# Fitting a nanobody to a GRAM domain-containing protein

The starting design is a nanobody (VHH) that rests two loops against a GRAM domain-containing protein from Gammaproteobacteria. CDR2 cups the end of the target's last helix, while CDR3 pairs backbone to backbone with a neighbouring strand.

Target sequence: MESQTIKSTVAAVQNGVARADGKLSLTVSDLSFVPYNTQLGLGPYSIPRGEITKVEKCLGKGGGIMPVTRDALRITLDGGKQFEFILANPEDWLALLTA

Starting design: QVQLVESGGGLVQAGGSLRLSCAVSGRTFSGLSLGWFRQAPGKEREFVAGITGYGGRTYVADSAKGRFTISRDNAKNSVYLQMDSLKPEDTALYYCAADAQGVRLKPYGESDYDYWGQGTQVTVSS

All structures and binding effects here are computed rather than measured. Numbering runs sequentially along each chain. Target residues are always labelled as such, and all others belong to the nanobody. Each design builds on the current lead, the best one so far.

## G56Q and R57W

In CDR2, G56 grazes target T98, while R57 hydrogen-bonds to the backbone of target T98 and A99. Is binding better after these swaps, or not?

Prediction: No, it is far worse. The model finds no reliable pose. Added bulk or the loss of arginine may be responsible, but the two cannot be separated.

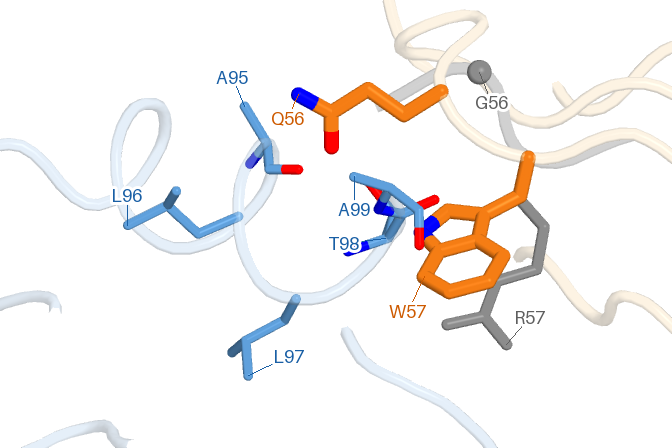
G56Q and R57W overlaid on the earlier pose near target A95 to A99, with old side chains gray, new ones orange and target residues blue. Throughout, dashed lines are the polar contacts of just the one model drawn; the text goes by what most predictions agree on, which may be fewer bonds.

## G55L and R57W

The backbone of G55 hydrogen-bonds to target T98, and R57 lies against target A99. Does this pair of swaps do anything to binding?

Prediction: Yes, it weakens it greatly. No convincing complex forms. Larger side chains may crowd the helix end, though neither swap can be singled out.

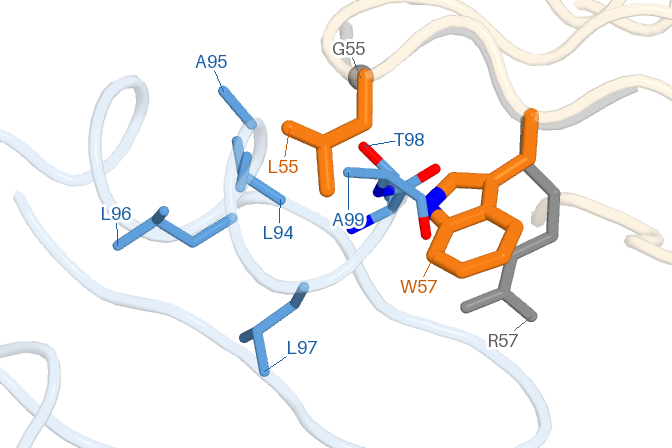
G55L and R57W overlaid on the earlier pose near target L94 to A99.

## G55K

Here G55, with its backbone bond to target T98, changes alone. What is the consequence for binding?

Prediction: Greatly reduced binding. The nanobody has no dependable placement. Glycine adopts backbone shapes that other residues resist, so this turn probably needs its flexibility or small size.

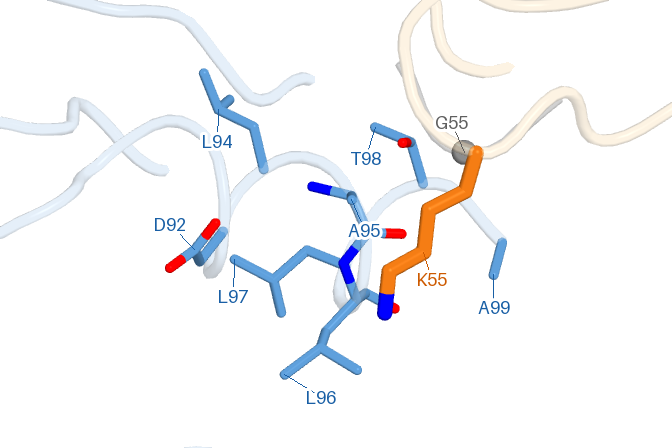
G55K overlaid on the earlier pose near target D92 and L94 to A99.

## K106L

In CDR3, K106 leans on target T53 and forms a salt bridge with target D78. Is leucine harmful or helpful?

Prediction: Very harmful, apparently. The pose becomes uncertain. Leucine cannot form the salt bridge, which may be an important support in the starting design.

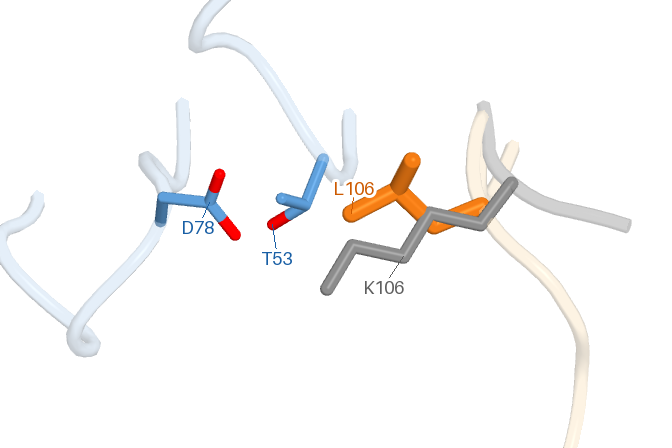
K106L beside target T53 and D78.

## Q101E

Q101 in CDR3 hydrogen-bonds through its backbone to target K54. Is binding better with glutamate, or not?

Prediction: Better, yes. E101 keeps the same bond, so its contacts do not explain the gain. Its negative charge may attract target K54 from a distance. This design becomes the current lead, in which K106 still touches target T53 but lacks the salt bridge.

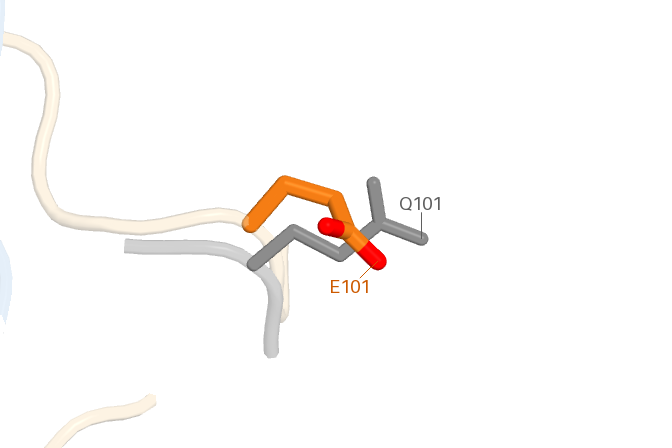
Q101E, with no target residue close enough to be drawn.

## T52L and K106Y

T52 in CDR2 hydrogen-bonds to the backbone of target T98, and K106 rests on target T53. Do these swaps affect binding at all?

Prediction: Yes, they weaken it sharply. No trustworthy pose emerges. Leucine lacks threonine's hydrogen-bonding hydroxyl, and the larger side chains may fit poorly with the loops as they stand.

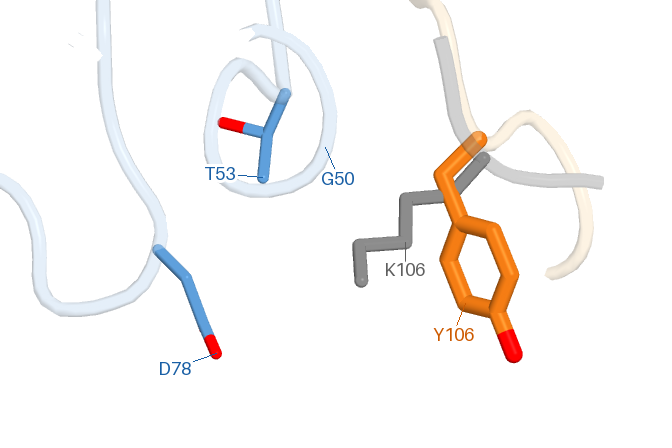
K106Y beside target G50, T53 and D78.

## G55L, R57S and L105G

G55 bonds to target T98, and R57 touches target A99. L105 in CDR3 nestles among target I52, T53 and T98, pairing backbones with target T53. What follows for binding when all three change?

Prediction: Much reduced binding. The model cannot place the nanobody reliably. Losing leucine's packing and replacing the turn's glycine are both plausible causes, and R57S may contribute.

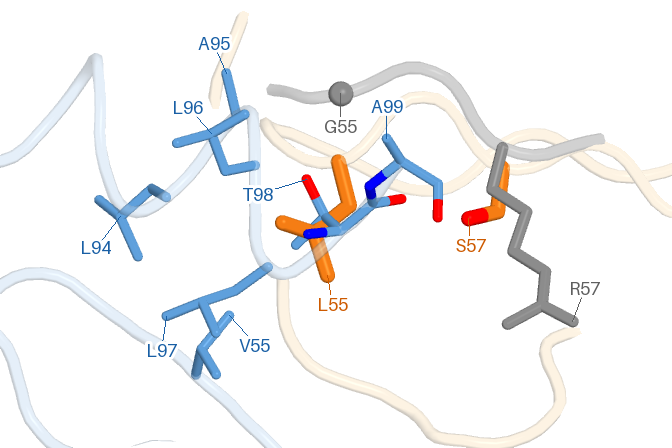
G55L and R57S overlaid on the earlier pose near target V55 and L94 to A99.

## T52L, G53A and K106Y

T52 and the backbone of G53 both hydrogen-bond to target T98, while K106 lies on target T53. Is this trio harmful or helpful?

Prediction: Helpful, apparently. L52 now packs against target T98, A53 keeps the backbone bond, and Y106 rests on target T53. R57 also regains a backbone bond to target T98 seen in the starting design.

Only G53A separates this design from the T52L and K106Y pair, so alanine makes the difference in this setting, perhaps by steadying CDR2. All three swaps join Q101E in the current lead.

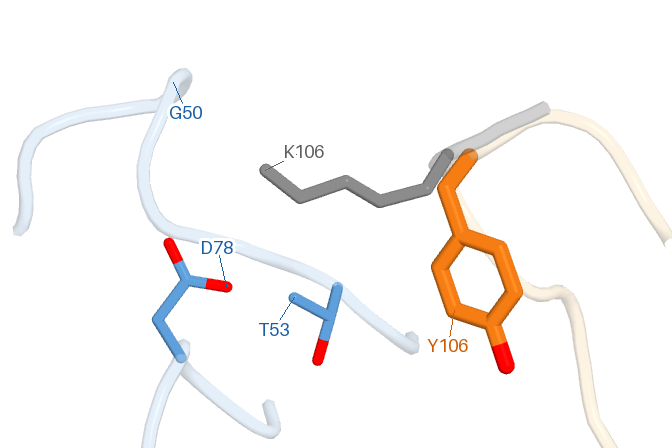
K106Y beside target G50, T53 and D78.

## L52H, E101K and Y106F

L52 presses on target T98, E101 bonds through its backbone to target K54, and Y106 touches target T53. Is binding better after these swaps, or not?

Prediction: No, it is much worse. H52 only brushes target T98, while K101 and F106 keep their predecessors' contacts. Looser packing and repulsion between K101 and target K54 could both contribute.

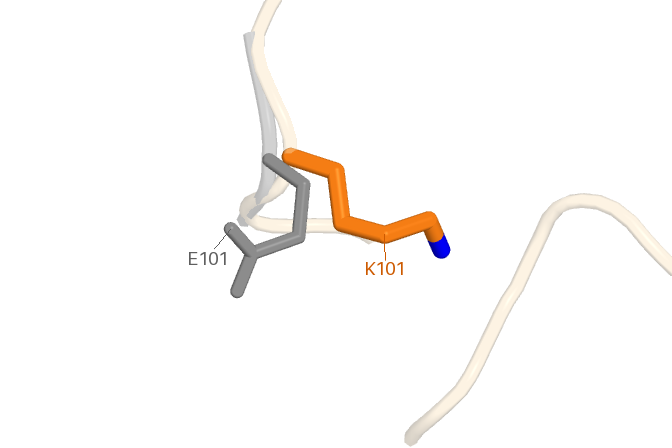
E101K, with no target residue close enough to be drawn.

## A53H, Y54F and R57Q

A53 bonds to target T98, Y54 lies against target E91 and L94 on the helix, and R57 bonds to the backbone of target L97, T98 and A99. Do these swaps do anything to binding?

Prediction: Yes, they weaken it severely. No clear pose remains. Histidine may be too large, or the tyrosine hydroxyl or arginine's reach may be missed.

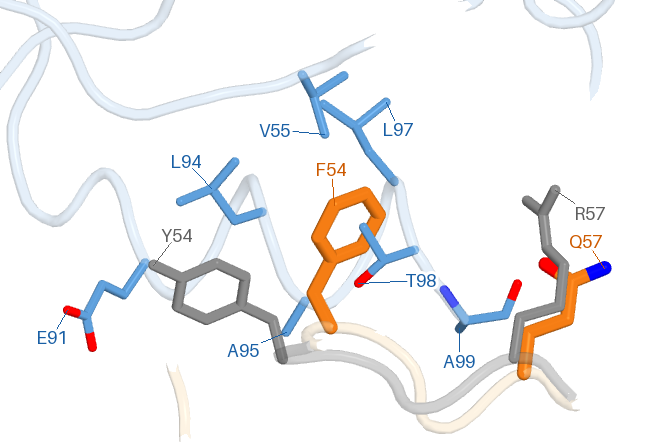
Y54F and R57Q overlaid on the earlier pose near target E91, L94, L97, T98 and A99.

## Y106I

Y106 sits against target T53. What is the binding consequence of isoleucine here?

Prediction: Essentially unaltered binding. I106 also packs against target T53, and R104 no longer sits close to the like-charged target K54. An aromatic ring seems unnecessary, and the earlier K106L result probably reflects its setting or leucine's shape. The current lead keeps Y106.

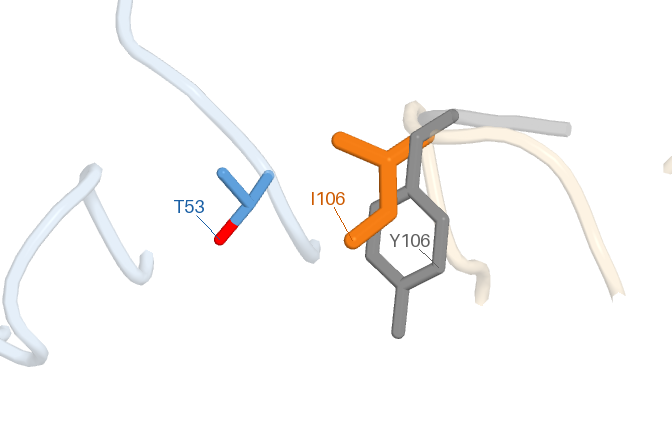
Y106I beside target T53.

## G102R and V103T

In CDR3, G102 skims target K54, V55 and E56. V103 pairs backbones with target V55 and touches target T98. Are these swaps harmful or helpful?

Prediction: Very harmful, apparently. The complex has no reliable arrangement. Arginine may crowd the strand or repel target K54, while threonine puts a polar group where valine was packed.

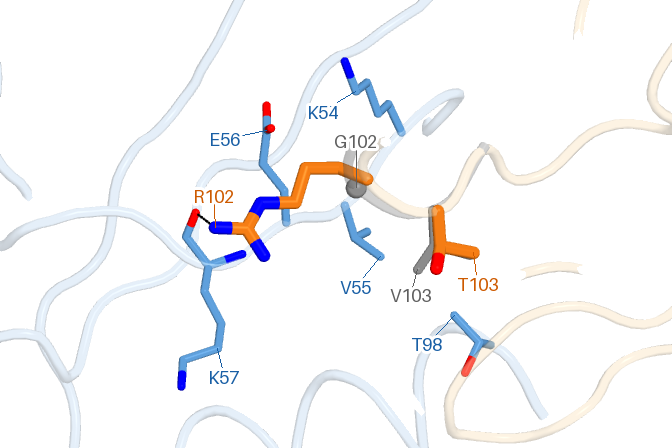
G102R and V103T beside target K54 to K57 and T98.

## L52Q, Y54P and G55A

L52 and G55 contact target T98, and Y54 covers target E91 and L94. Is binding better after these swaps, or not?

Prediction: No, it is far worse. The model settles on no credible pose. Two packing side chains are replaced, and proline and alanine restrict the backbone, so several causes are possible.

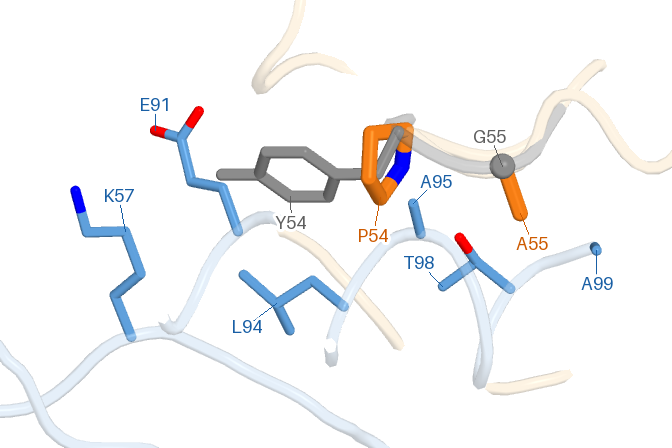
Y54P and G55A overlaid on the earlier pose near target E91, L94, A95 and T98.

## L52V and Y54R

L52 meets the helix at target T98, and Y54 meets it at target E91 and L94. Does changing both affect binding at all?

Prediction: Yes, it weakens it greatly. The placement is uncertain. Valine has a shorter reach, and arginine may replace the ring's packing poorly despite the nearby acidic target E91.

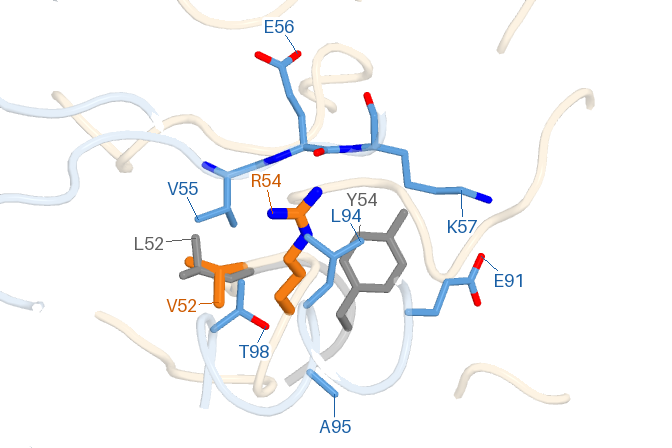
L52V and Y54R overlaid on the earlier pose near target K57, E91, L94 and T98.

## A100T and G109R

Neither A100 nor G109, both in CDR3, has a lasting contact with the target. What do these swaps mean for binding?

Prediction: Enhanced binding. The new residues make no steady contact either, but others shift. R104 packs against target K54, and Y106 hydrogen-bonds to the backbone of target G50. Meanwhile, E101 loses its bond to target K54, L105 leaves target T98, and R57 nears the like-charged target R49.

These mixed changes do not clearly explain the gain, though either swap might reshape the loop. Both enter the current lead.

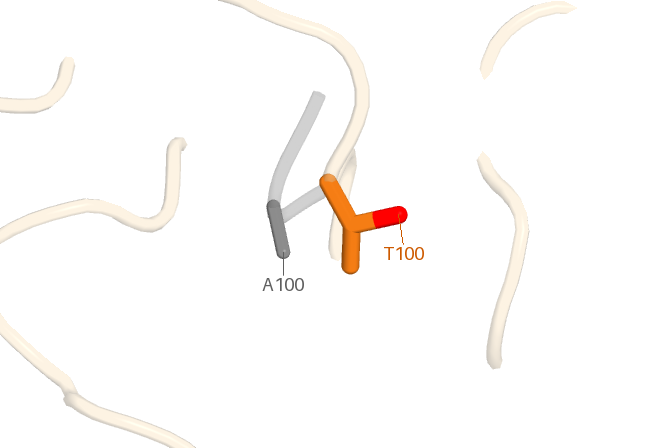
A100T, with no target residue close enough to be drawn.

## G56M

In the current lead, G56 shares a backbone hydrogen bond with target T98. Is methionine harmful or helpful?

Prediction: Neither, apparently. M56 only grazes target T98, but L105 regains its packing there, possibly offsetting the lost bond. The current lead keeps G56.

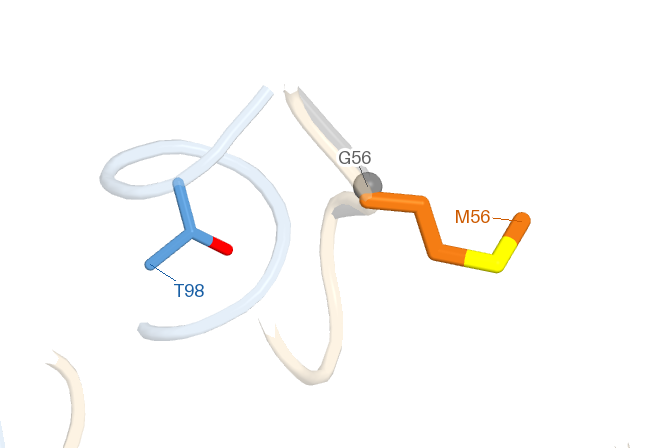
G56M beside target T98.

## V103S and L105Q

V103 and L105 pair backbones with target V55 and T53, respectively. V103 also touches target T98, and L105 rests on target I52 and T53. Is binding better after these swaps, or not?

Prediction: No, it is much worse. No dependable pose survives. Polar replacements could in principle make the same backbone bonds, which suggests that nonpolar packing at one or both positions holds the pairing in place.

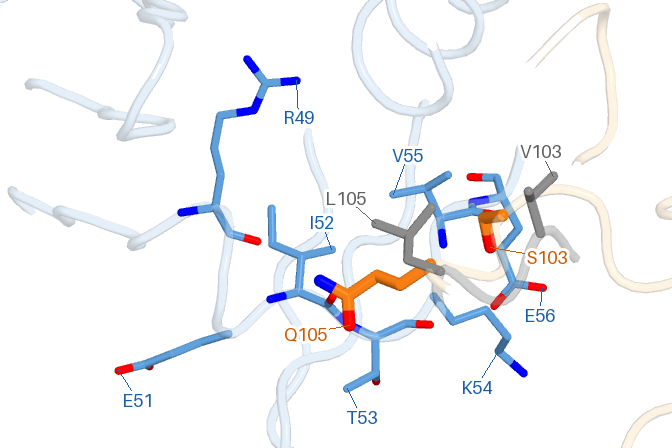
V103S and L105Q overlaid on the earlier pose near target R49 and E51 to E56.

## The final design

The best design carries T52L, G53A, A100T, Q101E, K106Y and G109R. Its predicted binding is far better than that of the starting design, and its interface is modelled with confidence.

Final sequence: QVQLVESGGGLVQAGGSLRLSCAVSGRTFSGLSLGWFRQAPGKEREFVAGILAYGGRTYVADSAKGRFTISRDNAKNSVYLQMDSLKPEDTALYYCAADTEGVRLYPYRESDYDYWGQGTQVTVSS

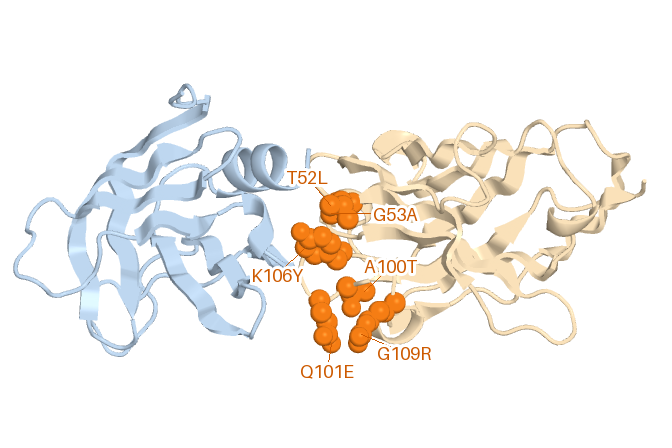
The whole final complex, with the target pale blue, the nanobody pale orange and side chains that differ from the start as orange spheres.

## What this target wants from a binder

At the helix end, the predictions favor a CDR2 that surrounds target T98 with backbone hydrogen bonds. This goes with small residues, alanine at 53 and glycine at 55, and L52 appears in an improved design only alongside A53. Y54 covers the helix and R57 bonds to the backbone at its end. Both seem worth keeping, although neither is swapped alone.

Along the strand, the predictions favor nonpolar V103 and L105 pairing with target V55 and T53. Position 106 packs against target T53, where tyrosine and isoleucine do about equally well in the one direct comparison. Glutamate is preferred to glutamine at 101, near target K54, and swaps outside the contact surface, such as A100T with G109R, can also help.

Position 56 tolerates methionine, but the predictions argue against a large side chain at 55. With less certainty, since those swaps come in groups, they also argue against positive charge at 101 or 102 and polar residues at 103 and 105.